Side-chain substitutions in a minibinder against DNA protection during starvation protein

The site on DNA protection during starvation protein posed a problem of mixed chemistry. Its largely helical surface set aromatic and aliphatic side chains among hydroxyl, amide and charged groups, so a binder had to cover nonpolar patches while leaving their polar neighbors with either water or a bonding partner. All structures, and all gains, losses and neutral results described here, were computed rather than measured.

Target sequence: MGTKGVEILGLDVDELIELLNKALADEWFAYYQYWIGAKVIKGPMREAAVAELIQHATDELRHADMVSNRIIQLGGTPVLSPKDWEKLSNCGYESPEDPFVKKILEQNIKGEQCAIQVYNSILGKVKDKDPVTYEIVLQILTDEIEHEDDLQAIMEDIELMQRRD

Starting binder sequence: SKEEIRRLEAKLARLFAQAEQAIKNYKKALKAIINGDGGDKEEQMRQLADAFLAEADSLFFQQIETMFELLRAR

Predicted complex (target, then binder):
Amino acid sequence: MGTKGVEILGLDVDELIELLNKALADEWFAYYQYWIGAKVIKGPMREAAVAELIQHATDELRHADMVSNRIIQLGGTPVLSPKDWEKLSNCGYESPEDPFVKKILEQNIKGEQCAIQVYNSILGKVKDKDPVTYEIVLQILTDEIEHEDDLQAIMEDIELMQRRD
Amino acid sequence: SKEEIRRLEAKLARLFAQAEQAIKNYKKALKAIINGDGGDKEEQMRQLADAFLAEADSLFFQQIETMFELLRAR
């Protein structure tokens, strides 16, 4: 723990650690949902969808590292067990029971919209109080907005192809 | 130790960069297939795309392993 780095914060550090741990659980669920979705996905434009699902999976792992490292810097403990992910998670997990490409895209778009809302809320809470967390969260929020856009673009392309046919 | 942490952080950064490159190569191979570089080259491009996807998958497991090592060191 960086003692001076914690002292300069203008916020409740324990509350921030809790918010970041919930987001960390979200990141692990998002990674797995993307990764397993890429394994089972079926339907039109499957290969293009796989490319984005896998790209998003690696992004979520990088986010998990960024968030966990920040929790440690703040003197917290990152969530230690997958058993605790479900109760901590803001956004939850949706298994791809229906592997159809549009369904998997819908499930992951829903997850990204939740993640955008979560990180935007954290961004507001740390603004002008914790510039280190602000920068980290802003980078992640930027990625999540891009993720939603990427998935919606594929969904739109699939729908356009179906109308022409 | 701080030296071990720095080494693991550098390794993790390299693993993320390698995964980005593998995924980029996968997208490139897929684009070549879609753009009709067909015939003998289409099968070669599909085999290449499969290899890049497998490479990305292997890198994900190494990233996760390194992240857990780093968590224990931090």

The 74-residue binder lay against the site with two helices. The first ran from L12, beside target D65, to L30, beside target E47. The second ran back from L53, on target V50 and I54, to L71, on target P78, and was followed by the terminal R74. Each variant was made from, and compared with, the best design up to that point, called the reference. Substituted positions always belong to the binder.

1. F61->W enlarged an aromatic residue of the second helix that rested on target W35. The variant scored below the starting design, which remained the reference. The tryptophan still met target W35, but binder E20 lost its hydrogen bond to target Q55 and binder I64 lost contact with target W28. The larger ring may have shifted this particular pose without finding a new partner.

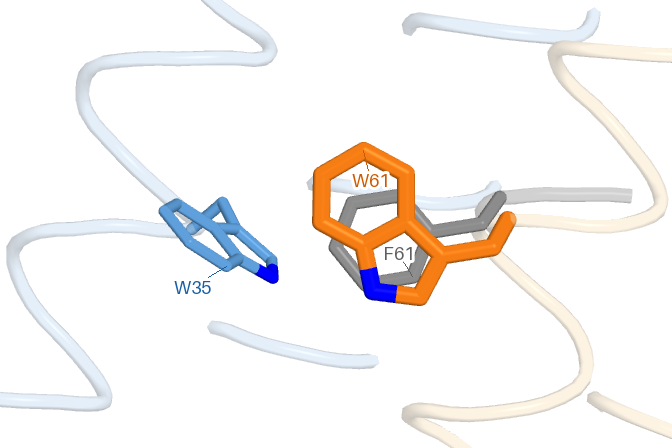
F61->W beside target W35, with the old side chain in gray, the new one in orange and the target in blue. The close-ups each come from a single predicted structure, whose polar contacts are dashed; some don't hold up in repeat predictions, and the text doesn't count them.

2. F16->W/F60->L altered both helices. Binder F16 had lain against target L61 and R62, and binder F60 against target W35, I54, A57 and T58. The pair came out level with the reference in the prediction and was not kept. The tryptophan touched only target R62, while the leucine met target A57, T58 and L61. Two neutral effects could not be distinguished from two that cancelled.

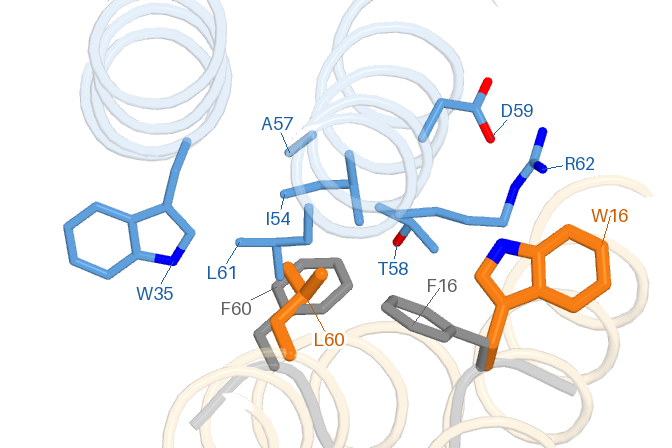
F16->W/F60->L with target W35, I54, A57, T58, D59, L61 and R62.

3. E20->D/Q63->I shortened a first-helix acid, which hydrogen-bonded to target Q55 near the like-charged target D59, and replaced a second-helix glutamine lying on target L61. This variant scored far above the reference and took its place. Binder D20 kept both neighbors and added a salt bridge to target R62, while binder I63 stayed on target L61. Binder F16 also reached target T58, and binder Y26 formed a hydrogen bond to the backbone of target E47. The new charge pair and a more hydrophobic partner for the leucine were both plausible causes, but neither substitution was tested alone.

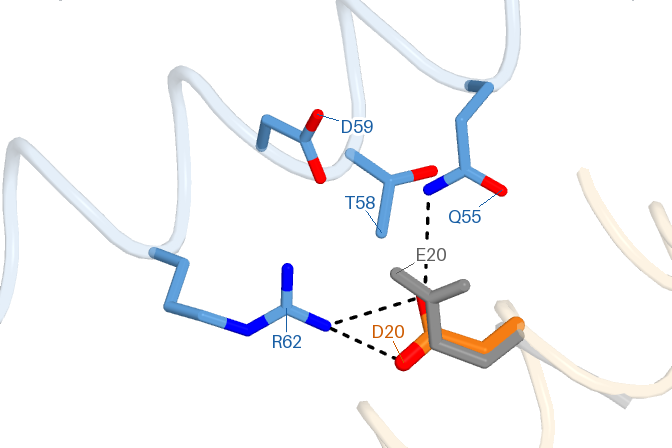
E20->D among target Q55, T58, D59 and R62.

4. R74->Q removed the charge of the terminal side chain, which formed a salt bridge with target D65, hydrogen-bonded to target N69 and lay along target N69 and I72. The substitution was predicted to be harmful and was dropped. Glutamine only grazed target N69 and I72, probably lacking both the reach and the positive charge that had secured this end of the binder.

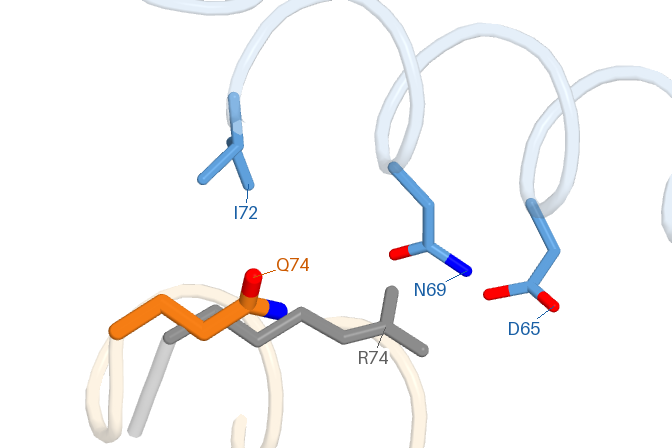
R74->Q near target D65, N69 and I72.

5. F16->Q put a polar amide in place of the ring covering target T58, L61 and R62. The variant was predicted to bind much more weakly, and the reference stood. Glutamine made only marginal contact with target R62, and binder F60 drew away from target A57. A broad nonpolar face seemed important here, since even threonine and arginine offer carbon surfaces for a ring to cover.

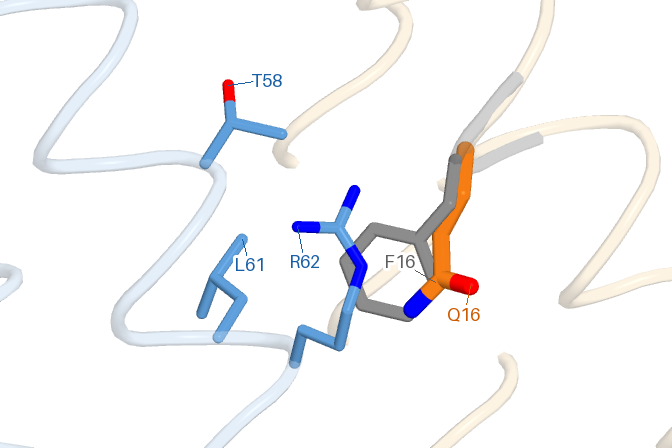
F16->Q facing target T58, L61 and R62.

6. I63->A cut the isoleucine on target L61 back to a methyl group. It came out far behind in the prediction, so isoleucine was retained. Alanine had no lasting contact with the target, and the contacts of binder F16 with target T58 and binder F60 with target A57 also disappeared. The isoleucine probably both covered the leucine and supported the rings around it, although this comparison did not establish its advantage over the original glutamine.

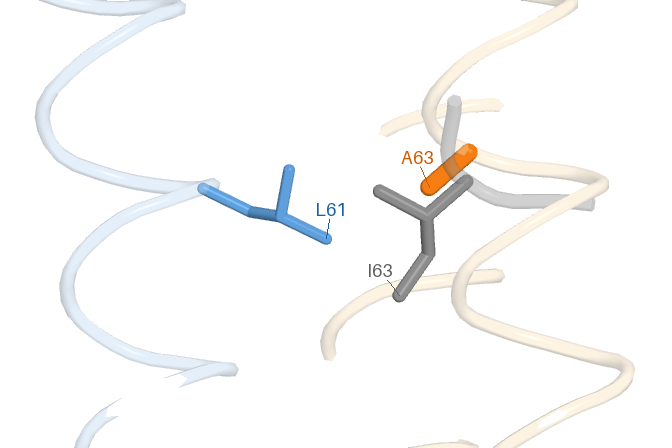
I63->A opposite target L61.

7. I64->M exchanged a branched side chain for a longer, unbranched one where the second helix met target W28, Y31 and L61. The variant scored below the reference and was set aside. Methionine reached the same target residues, though binder F60 lost contact with target A57. The contacts explained little; the cost of ordering a more flexible chain was one possible reason.

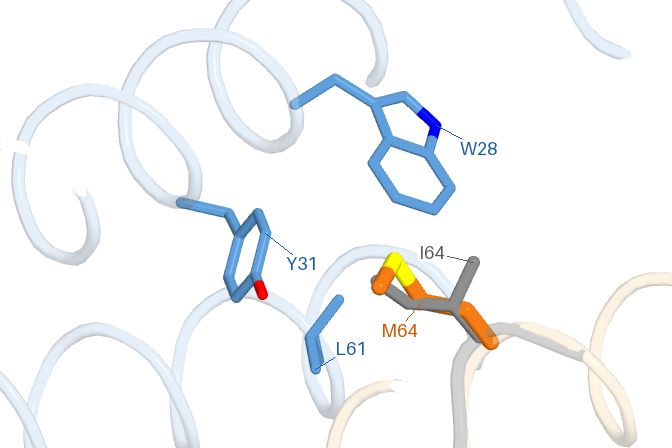
I64->M with target W28, Y31 and L61.

8. L71->P replaced the leucine that sat against target P78 near the end of the second helix. Predicted binding was far weaker, and the leucine stayed. Proline made no sustained target contact, and binder R74 lost its salt bridge to target D65 and its packing against target N69. Because proline lacks the backbone amide hydrogen used in helical bonding, it likely distorted the last turn and displaced the arginine.

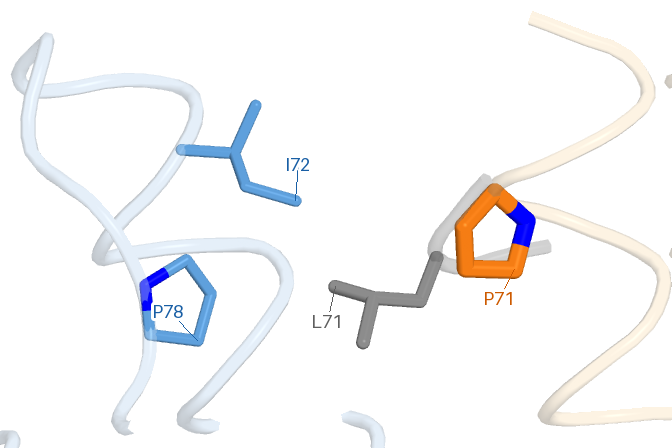
L71->P near target I72 and P78.

9. F60->H introduced a smaller, polar ring in the middle of the interface, where the phenylalanine of the reference touched target Y31, W35, I54, A57, T58 and L61. The variant came out ahead in the prediction and became the reference. Histidine gave up target W35 and I54 but hydrogen-bonded to target Y31 and T58 while resting against target Y31, A57 and L61. Its ring nitrogens could partner hydroxyl groups that phenylalanine merely covered, which apparently outweighed the lost nonpolar contact.

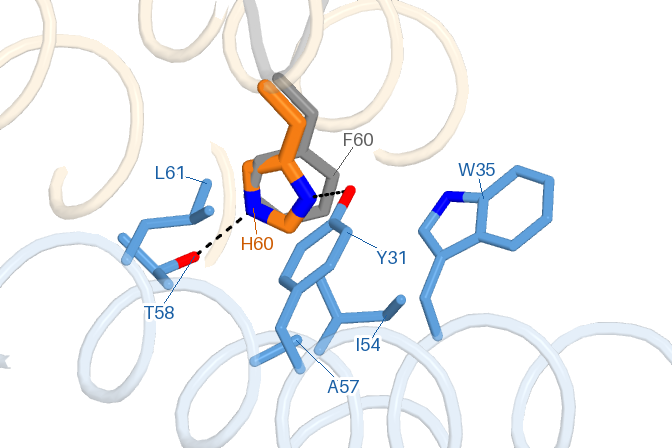
F60->H surrounded by target Y31, W35, I54, A57, T58 and L61.

10. A49->M lengthened a residue early in the second helix that had no consistent contact with the target. The substitution was predicted to be helpful and was carried forward. Methionine reached target E47 and V50. In the new pose, binder M45 also met target E47 and binder F52 met target V50 and I54, while binder Y26 left target V50. The longer chain appeared to bridge a gap and draw more of this helix into the interface.

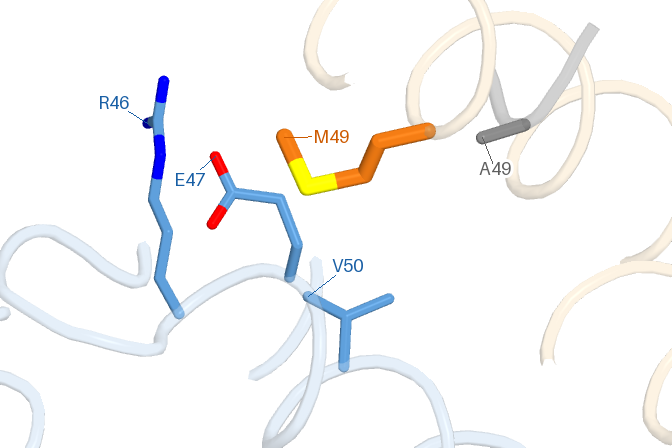
A49->M near target R46, E47 and V50, with the previous binder superimposed on the new pose.

11. F68->L removed a second-helix ring that had touched target W28 in the starting design but had no stable partner in the reference. The change was predicted to be harmless, though it brought no gain and was not adopted. Leucine likewise stayed clear of the target, consistent with a peripheral position.

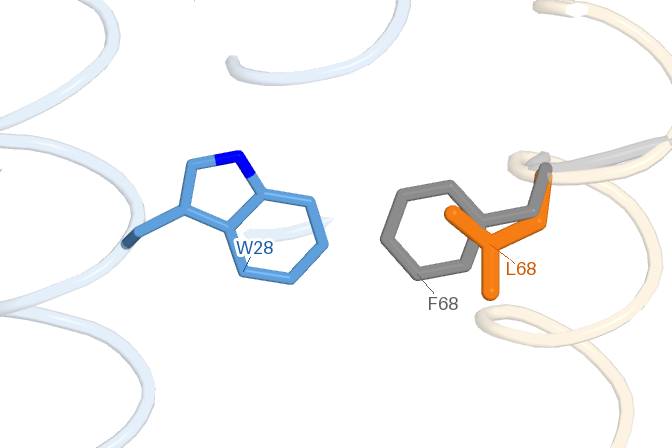
F68->L shown with target W28.

12. H60->K substituted a flexible amine for the ring that hydrogen-bonded to target Y31 and T58 and leaned on target Y31 and L61. The variant fell behind in the prediction, and histidine was kept. Lysine lay along target Y31, A57, T58 and L61 but hydrogen-bonded only to the threonine. Binder I64 lost target W28, and binder L71 lost a contact with target L80. Polarity alone seemed insufficient, and partly burying a charge may have added a cost.

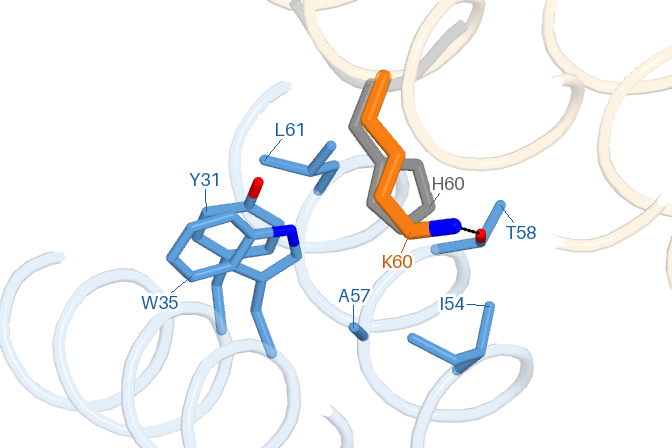
H60->K amid target Y31, W35, I54, A57, T58 and L61.

13. L53->F/A56->S changed neighboring turns of the second helix, where the leucine covered target V50 and I54 and the alanine just brushed target I54. The variant scored about the same as the reference, which was retained. Phenylalanine kept the leucine's partners and extended to target A38 and K39, while serine remained at the fringe of target I54. The wider contact yielded no net benefit, although an offsetting effect of the serine could not be excluded.

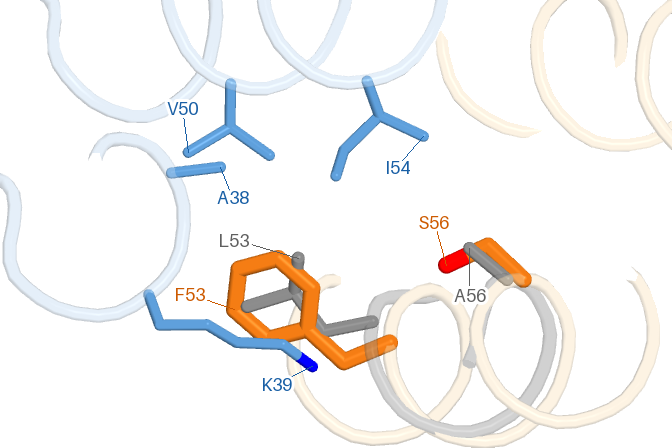
L53->F/A56->S with target A38, K39, V50 and I54.

14. F68->Y added a hydroxyl to a ring with no persistent target contact. Predicted binding was essentially unchanged, and phenylalanine stayed. Tyrosine lightly touched target L80, while binder L71 lost its contact with that residue. As with leucine, the side chain at this position seemed to contribute little.

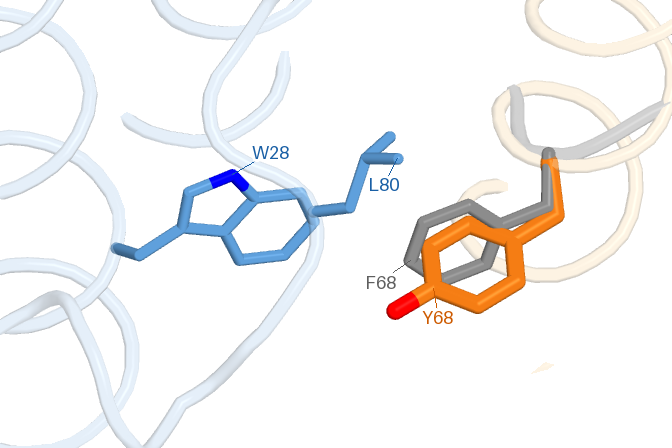
F68->Y shown with target W28 and L80.

15. F16->W, this time alone, enlarged the ring lying over target T58, L61 and R62. The variant scored below the reference and was discarded. Tryptophan met target R62 and D65, leaving target T58 and L61. Binder L12, M45 and M49 lost contact with target D65, E47 and V50, respectively, although binder R46 gained a salt bridge to target E47. The indole probably fitted this patch less well than a phenyl ring. It had also missed target L61 in variant 2, where the accompanying substitution or the different background may have masked a cost.

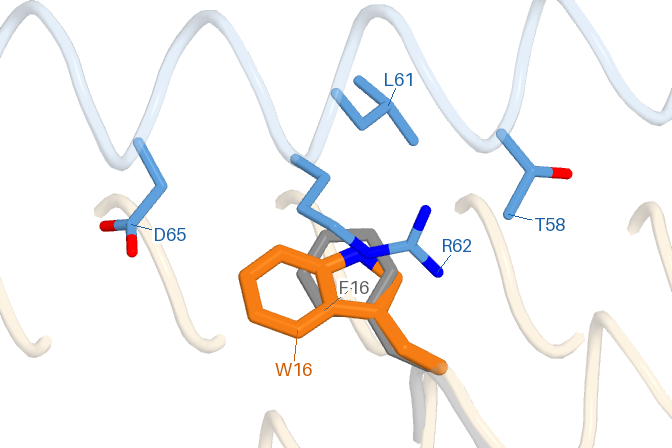
F16->W against target T58, L61, R62 and D65.

16. M45->I placed a branched side chain early in the second helix, where methionine touched target E47. The prediction put it neither ahead nor behind, and the reference stood. Isoleucine made the same contact, suggesting that this edge position did not demand a particular shape.

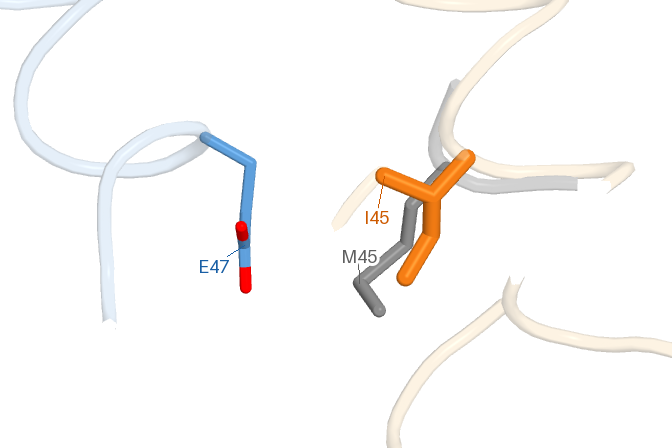
M45->I beside target E47.

17. F61->W was repeated in a reference where the phenylalanine no longer held a contact with target W35. Here it was predicted to be neutral and was not retained. Tryptophan did not engage the target either, and no other contacts were lost. The contrast with variant 1 suggested that the cost of a larger ring depended on how closely this position approached the target.

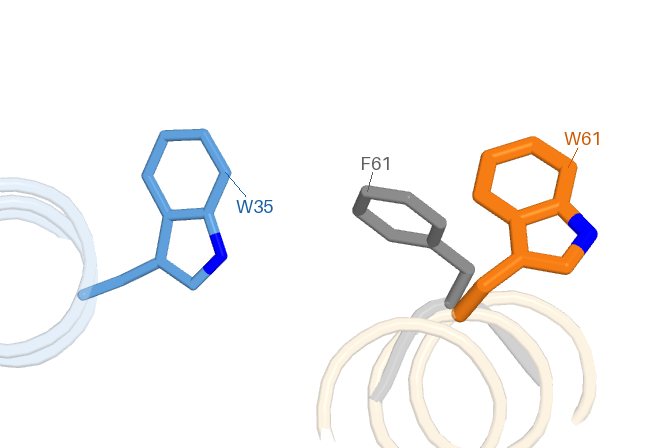
F61->W shown with target W35.

18. N25->D introduced a negative charge at a first-helix position that lay away from the target. The variant scored on a par with the reference and was not taken forward. Aspartate also had no target partner, which probably accounted for the result. Binder L71 lost its contact with target L80, with no evident link to this distant substitution.

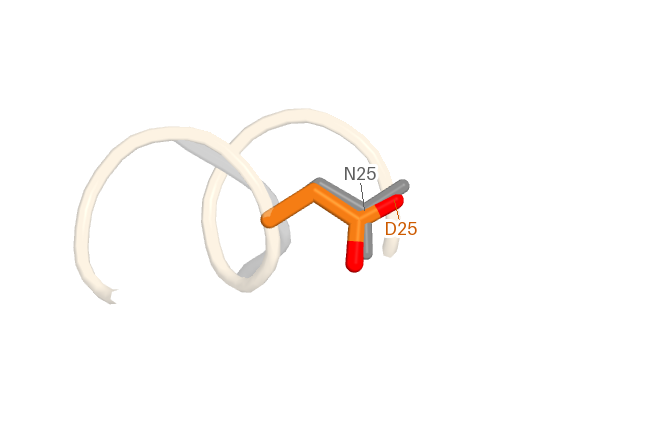
N25->D, with no target residue near enough to be drawn.

The best design overall was variant 10, which carried E20->D/A49->M/F60->H/Q63->I. It scored far above the starting design, and its interface was predicted with confidence.

Final binder sequence: SKEEIRRLEAKLARLFAQADQAIKNYKKALKAIINGDGGDKEEQMRQLMDAFLAEADSLHFQIIETMFELLRAR

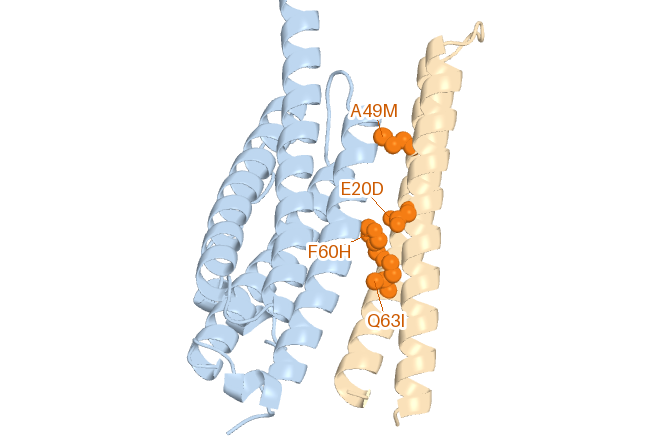
The whole final complex, with the target in pale blue, the binder in pale orange and the side chains that differ from the start as orange spheres.

Taken together, the predictions favored a closely fitted hydrophobic cluster around target L61, built from binder F16, I63 and I64, with the untested M67 alongside. Within that cluster they favored histidine at binder position 60, where a compact polar ring could bond to both target Y31 and T58. At one end of the site, a long nonpolar side chain at binder position 49 joined binder F52 and L53 over target V50. At the other, the preferred residues were binder L71, against target P78 and L80, and binder R74, paired with target D65. Further modelled salt bridges joined binder D20, K27 and D57 to target R62, E52 and K39, respectively, although their separate contributions were not established.

The predictions disfavored glutamine or a lone change to tryptophan at binder position 16, lysine at 60, truncation at 63, methionine at 64, proline at 71 and a shorter, neutral residue at 74. Tryptophan at binder position 61 was at best neutral, and positions 25, 45 and 68 tolerated the substitutions tried without benefit. The favored binder thus covered the target's nonpolar patches with side chains of matching size, gave the hydroxyls among them a hydrogen-bonding partner, and met the surrounding charges with opposite ones.